# Editing a minibinder against a YbaB/EbfC family protein

The target is a YbaB/EbfC DNA-binding family protein from Amycolatopsis.

Target sequence: MDGQIQYREFASALRGFRKTLTGIEATADSPGGLVRATTDAHGRLLELELDRRIYRATDSRALAATIAMTVHAAAEAARAEIERIAGELFSR

Starting binder: MSRKRRVLRFRFESEDGPPAPEALWRRIARALRDLPLSDEEKDGVASLILYLASGVYDPEELEEAFDRAVRRKERREPFPPGVRITAEIVEED

Backbone model:
Amino acid sequence: MDGQIQYREFASALRGFRKTLTGIEATADSPGGLVRATTDAHGRLLELELDRRIYRATDSRALAATIAMTVHAAAEAARAEIERIAGELFSR
Amino acid sequence: MSRKRRVLRFRFESEDGPPAPEALWRRIARALRDLPLSDEEKDGVASLILYLASGVYDPEELEEAFDRAVRRKERREPFPPGVRITAEIVEED
Repeated sequence: MDGQIQYREFASALRGFRKTLTGIEATADSPGGLVRATTDAHGRLLELELDRRIYRATDSRALAATIAMTVHAAAEAARAEIERIAGELFSR
Repeated sequence: MSRKRRVLRFRFESEDGPPAPEALWRRIARALRDLPLSDEEKDGVASLILYLASGVYDPEELEEAFDRAVRRKERREPFPPGVRITAEIVEED
């Protein structure tokens, strides 16, 4: 009896965890605010904002690097949030 | 004079029946058309953004992917099904 109750509670917690994962978004800004990126828990880009200062950009490699780094930082932040939530859920 | 911050914003949304990857790339490239960069450089930035939007990327390969896109002008990047891109200029206070 207790095992079935614990299983149902564990399964419910896993479903809640999976639903929470689908809602996780993280946002990062580049230094100076030229680029802002938002990703989901899988690191997929959901939103990218480029400040109007891009219209003065003369170095495409610097712009590309800033975009890539900012997206990566958002993905890392989303991953860190997942790890925090998982640690809280499964340490109890 | 303007107090509002203007941004170019891309949103990547899941939808049924995704457009072809070339159509997505073209929409991104059009949004970048006024950058003071060569056509090759704008094409490369558009390809990078499309690649990042795929959700399947290796951070160590991003610089090479950008250089490859600029040199080759290829627009066939992997893209998850059911994704739509919108791009707009937005003013924020």

All structures and binding outcomes here are computational estimates, and none has been measured.

## The paired strand and its surroundings

What happens when the binder takes Arg9 to Asn, Phe10 to Trp and Leu48 to Met? The calculation strongly disfavors this mutant relative to the template, the best design so far. Originally, Arg9 forms salt bridges with target Glu47 and Glu49, Phe10 pairs backbones with target Leu48, and binder Leu48 touches target Ala64. The mutant cannot be placed reliably; lost charge pairing or added bulk could be responsible.

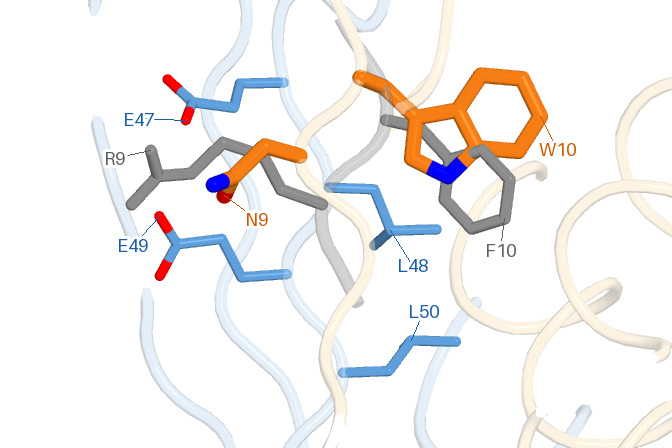
Arg9 to Asn and Phe10 to Trp are overlaid on the template's pose near target Glu47, Leu48 and Glu49, with old side chains gray, new ones orange and target residues blue. Only one of the repeated predictions is pictured each time, with dashes for its possible hydrogen bonds; the description keeps to bonds found in a majority of the models.

How does Glu92 to Arg fare on the binder's second strand? It underperforms in silico. Glu92 lies near the like-charged target Glu49, so a reversal might seem helpful, but no dependable pose emerges and the old contact does not explain the loss.

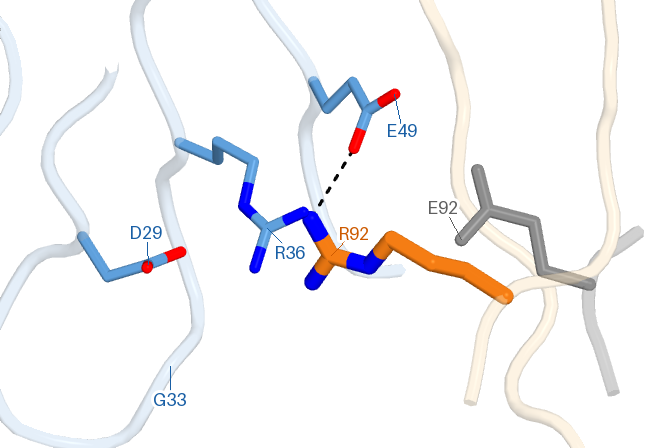
Glu92 to Arg is shown near target Arg36 and Glu49.

What about Arg11 to Trp on the binder's first strand? It is predicted to be very damaging. Arg11 lies against target Glu47 and forms a salt bridge with it. The mutant's placement is uncertain, but a neutral ring cannot supply that charge pairing, which likely matters.

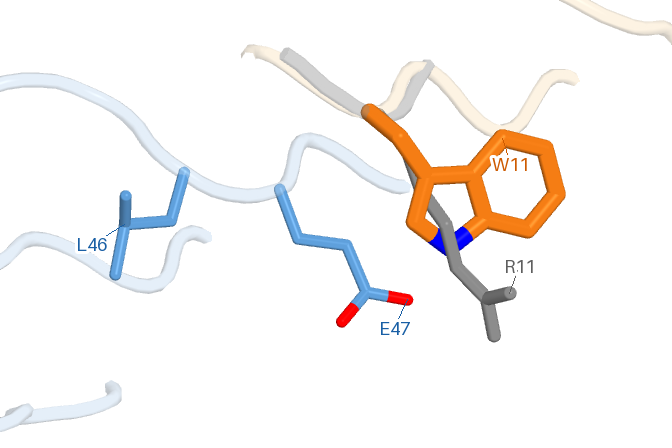
Arg11 to Trp is shown beside target Leu46 and Glu47.

What follows from Asp34 to Asn, Pro36 to Gly and Leu37 to Phe in a binder loop? The mutant underperforms badly in silico, with no reliable pose. In the template, Asp34 touches target Tyr55, Pro36 touches Tyr55 and Arg56, and Leu37 meets Thr58 and Ser60. Glycine may loosen the loop and phenylalanine may crowd it, though neither is tested alone.

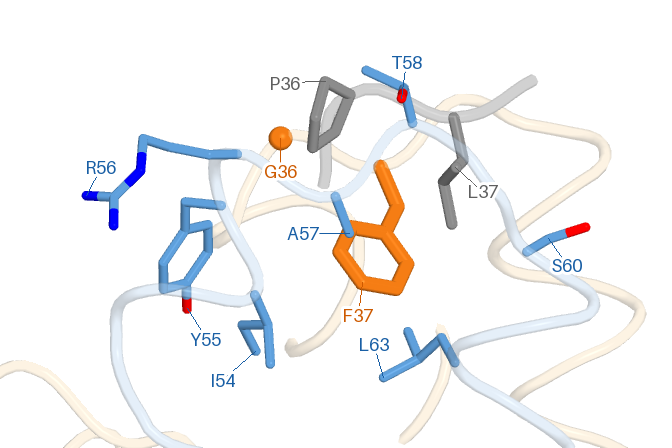
Pro36 to Gly and Leu37 to Phe are overlaid on the template's pose near target Tyr55, Arg56, Thr58 and Ser60.

How does the binder respond to Arg6 to His, Phe10 to Trp and Leu62 to Ile? The calculation heavily disfavors the combination and finds no convincing pose. Arg6 and Phe10 originally make backbone hydrogen bonds with target Arg52 and Leu48, while Leu62 rests on target Ala68. Both Trp10 mutants fare poorly, suggesting limited room there, although other edits accompany each.

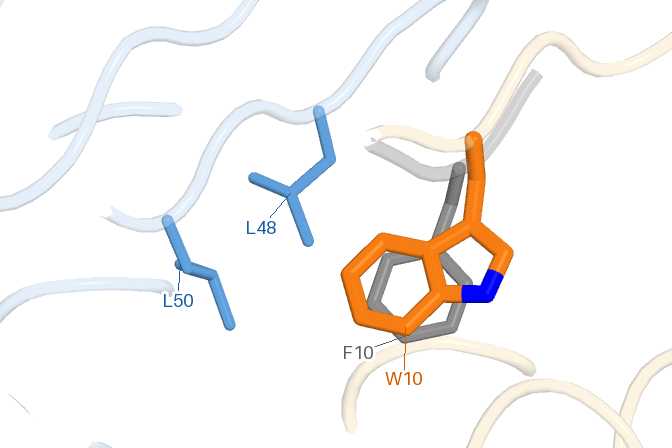
Phe10 to Trp is shown beside target Leu48 and Leu50.

What does Leu35 to Ile do in the binder's loop? It is predicted to be damaging. Both side chains touch target Ile54 and Tyr55, and binder Tyr57 even gains a hydrogen bond to the backbone of target Gly43. These contacts leave the loss unexplained, though branching nearer the backbone may suit the loop less well.

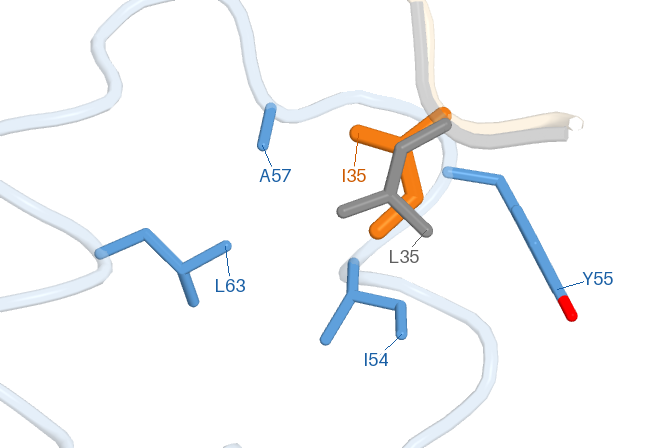
Leu35 to Ile is shown against target Ile54 and Tyr55.

## The helical face and supporting positions

What is the effect of Phe66 to Tyr in the binder's third helix? The calculation strongly favors it, and this mutant becomes the template. Phe66 touches target Ser60, Arg61 and Ala64; Tyr66 keeps the latter two. Binder Leu62 also reaches target His72, while binder Val7 leaves target Glu49. A hydroxyl plausibly suits this partly polar patch, although these contact changes alone do not account for so large a gain.

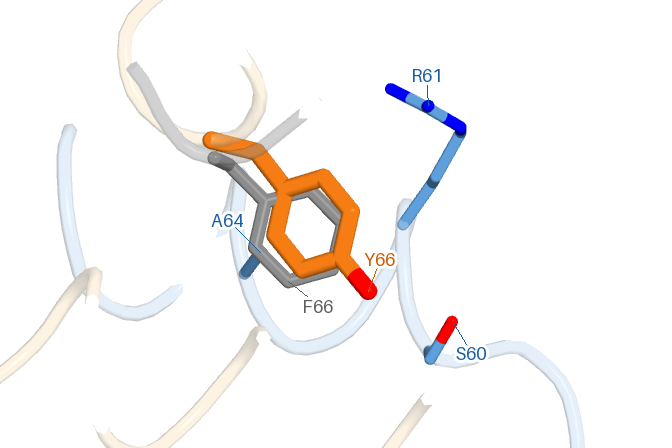
Phe66 to Tyr is shown with target Ser60, Arg61 and Ala64.

Where do Arg11 to Glu, Leu35 to Ala and Ile89 to Val leave the binder? The mutant underperforms severely in silico and cannot be positioned with confidence. Glu11 puts a negative charge where arginine met target Glu47, and Ala35 shortens a side chain that covered target Ile54 and Tyr55. Either could hurt, whereas Ile89 has no consistent target contact to lose.

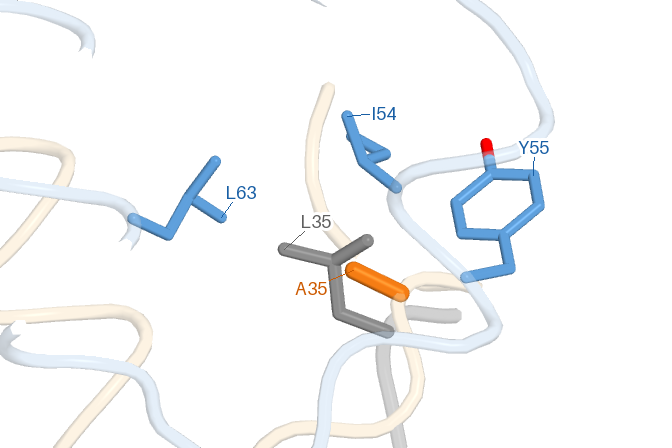
Leu35 to Ala is shown near target Ile54 and Tyr55.

What comes of Ile49 to Val, Tyr57 to Phe and Tyr66 to Phe in the binder? Together they are predicted to be highly damaging, and the pose is unresolved. In the template, Ile49 contacts target Leu48 and Ile67, Tyr57 grazes target Val71 and Ala75, and Tyr66 meets target Arg61 and Ala64. Undoing the earlier gain at position 66 probably contributes, and the other edits may too.

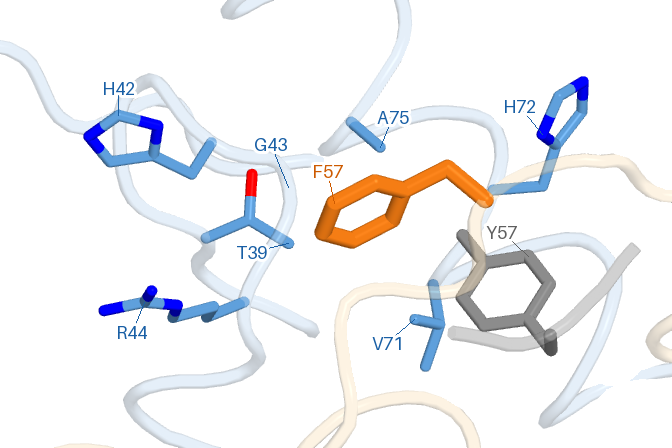
Tyr57 to Phe is overlaid on the template's pose near target Gly43, Arg44, Val71 and Ala75.

How do the binder edits Trp25 to Phe, Glu63 to Leu and Glu92 to Arg perform? The mutant outperforms the template in silico and replaces it. None of the old residues holds a steady target contact, nor does Phe25. Leu63 now lies on target Ala64 and Ala65, a natural surface for a nonpolar side chain. Arg92 forms a salt bridge with target Glu49, despite nearby target Arg36. Binder Val7 gains contact with target Glu49, Leu50 and Asp51, while binder Leu62 loses target His72.

No single edit can take the credit. Arg92 underperformed alone in the starting binder, so it may depend on context or simply be carried by its companions.

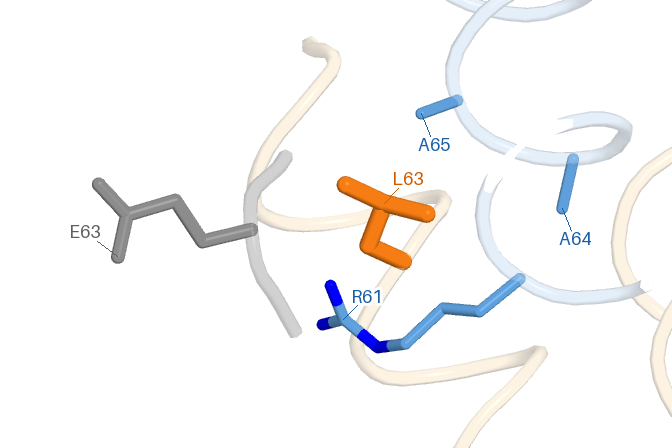
Glu63 to Leu is shown near target Ala64 and Ala65, with the old binder overlaid on the new pose.

What results from Pro59 to Ala, Leu62 to Gly and Glu77 to Pro in the binder? The calculation disfavors them. Pro59 touches target Met69 and His72, whereas Ala59 meets Ala68 instead. Gly62 gives up leucine's contact with target Ala68, although binder Leu63 now reaches it. Position 77 stays off the interface, and binder Leu52 and Tyr57 lose some packing. Thinner coverage of the target helix is a likely cause, and glycine may also destabilize the binder's helix.

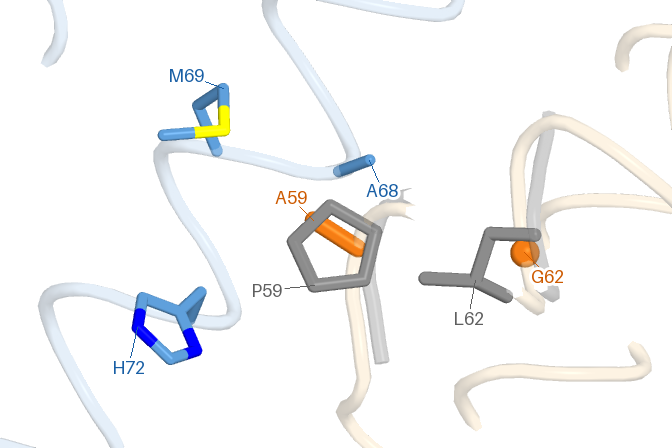
Pro59 to Ala and Leu62 to Gly are shown with target Ala68, Met69 and His72.

What does Arg71 to Glu change in the binder's third helix? It is predicted to be tolerated, with no clear gain, so the template stays. Neither residue contacts the target consistently, which probably explains why reversing the charge matters little.

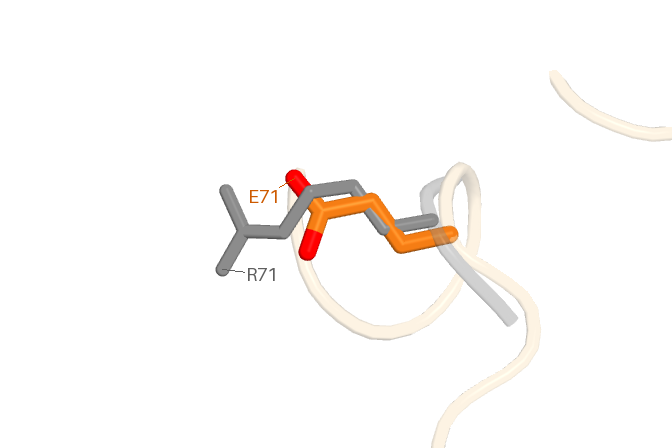
Arg71 to Glu is shown with no target residue close enough to draw.

And Val83 to Ile, on the binder's second strand? It is essentially neutral in silico and is not kept. Neither side chain engages the target. Binder Leu52, Tyr57 and Pro59 lose contact with target Leu45, Arg44 and Met69, respectively, at no evident cost.

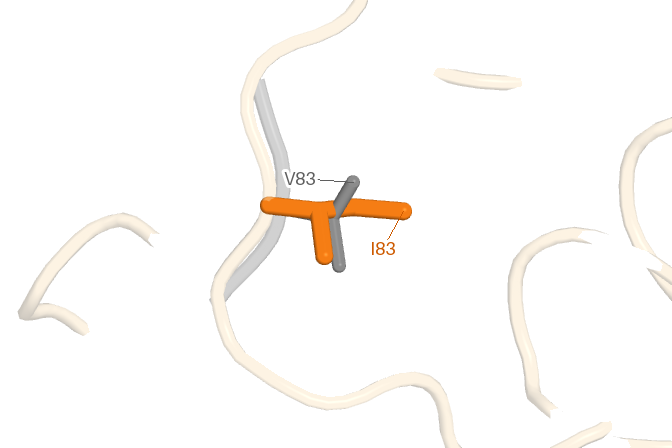
Val83 to Ile is shown, with no target residue in drawing range.

## The second helix and its neighbors

How does the binder fare with Arg11 to Lys, Glu41 to His and Leu48 to Asp? The calculation strongly disfavors this mutant and yields no trustworthy pose. In the template, Arg11 pairs with target Glu47, Glu41 hydrogen-bonds to target Ser60, and binder Leu48 covers target Ala64 and Ile67. Putting aspartate on that nonpolar patch is a plausible culprit. Lysine keeps the positive charge, but its own effect cannot be separated.

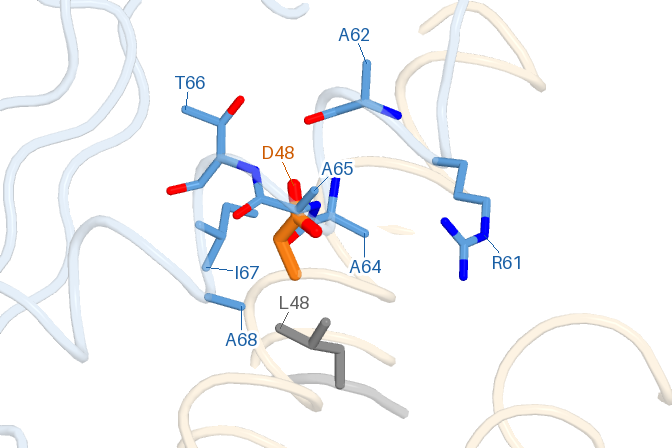
Leu48 to Asp is overlaid on the template's pose near target Ala64 and Ile67.

What happens with Val45 to Leu in the same binder helix? It is predicted to be tolerated without advantage, leaving the template unchanged. Valine only brushes target Ser60 and Ile67, while leucine settles against target Leu63 and Ala64. Binder Glu41 loses its hydrogen bond to target Ser60, perhaps offsetting the added packing.

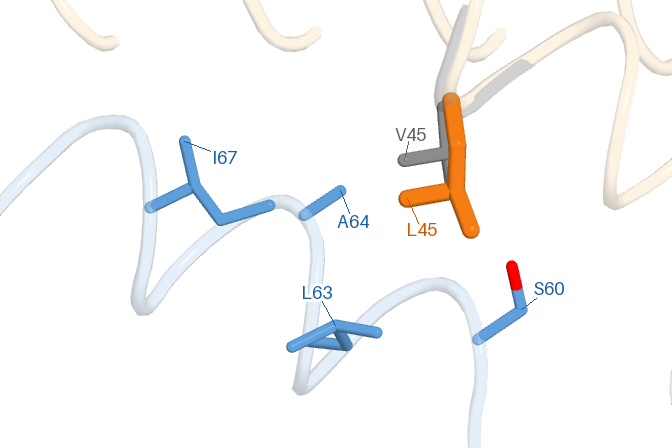
Val45 to Leu is shown among target Ser60, Leu63, Ala64 and Ile67.

What do Asp34 to Glu, Leu52 to Met and Tyr57 to Phe do to the binder? The mutant underperforms in silico. Position 34 trades packing on target Tyr55 for a backbone hydrogen bond with target Arg52. Met52 keeps target Leu45 and Val71 and adds Ile67. Phe57 retains its packing and reaches target Ala75, but loses tyrosine's hydrogen bonds to the backbone of target Gly43 and Leu45. Binder Leu8 and Leu35 also leave target Ile54. These losses may outweigh the new contacts.

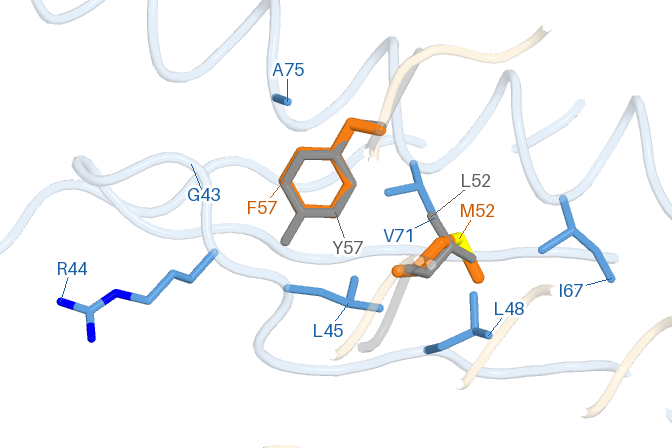
Leu52 to Met and Tyr57 to Phe are shown with target Gly43, Arg44, Leu45, Ile67 and Val71.

## What the target wants

The best design carries Trp25 to Phe, Glu63 to Leu, Phe66 to Tyr and Glu92 to Arg. It far outperforms the starting binder in silico and has a confidently predicted interface.

Final binder: MSRKRRVLRFRFESEDGPPAPEALFRRIARALRDLPLSDEEKDGVASLILYLASGVYDPEELLEAYDRAVRRKERREPFPPGVRITAEIVERD

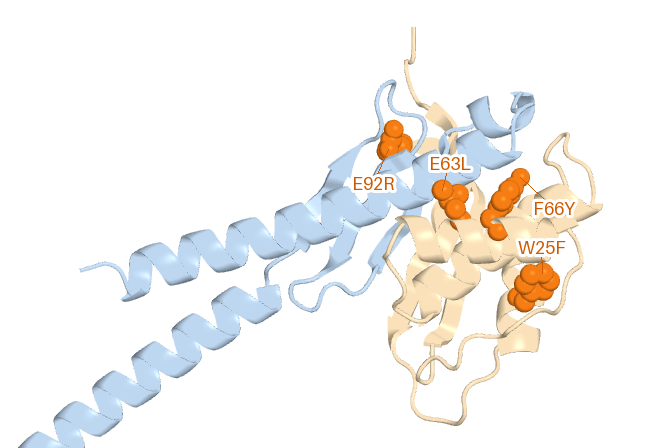
The final complex is shown with the target pale blue, the binder pale orange and side chains that differ from the start as orange spheres.

The predictions favor a binder strand whose Arg6, Leu8, Phe10 and Phe12 pair backbones with target Arg52, Leu50, Leu48 and Leu46. Binder Arg9 and Arg11 complement the acidic target Glu47 and Glu49, while Leu35 and Pro36 cover the patch around target Tyr55.

Along the target helix, the predictions favor nonpolar side chains at binder positions 48, 52, 59, 62 and 63, though the evidence comes from combined edits. Tyrosine at binder position 66 is the clearest single gain, and in the final model it hydrogen-bonds to target Ser60 and the Arg61 backbone. Binder Tyr57 similarly offers a hydroxyl to the target loop around Gly43.

The calculations argue against Trp11 and Ile35 in the binder, and Arg92 is supported only in combination. More tentatively, they disfavor extra bulk at binder position 10, negative charge at 11 or 48, glycine at 36 or 62, and removing the hydroxyl at 57.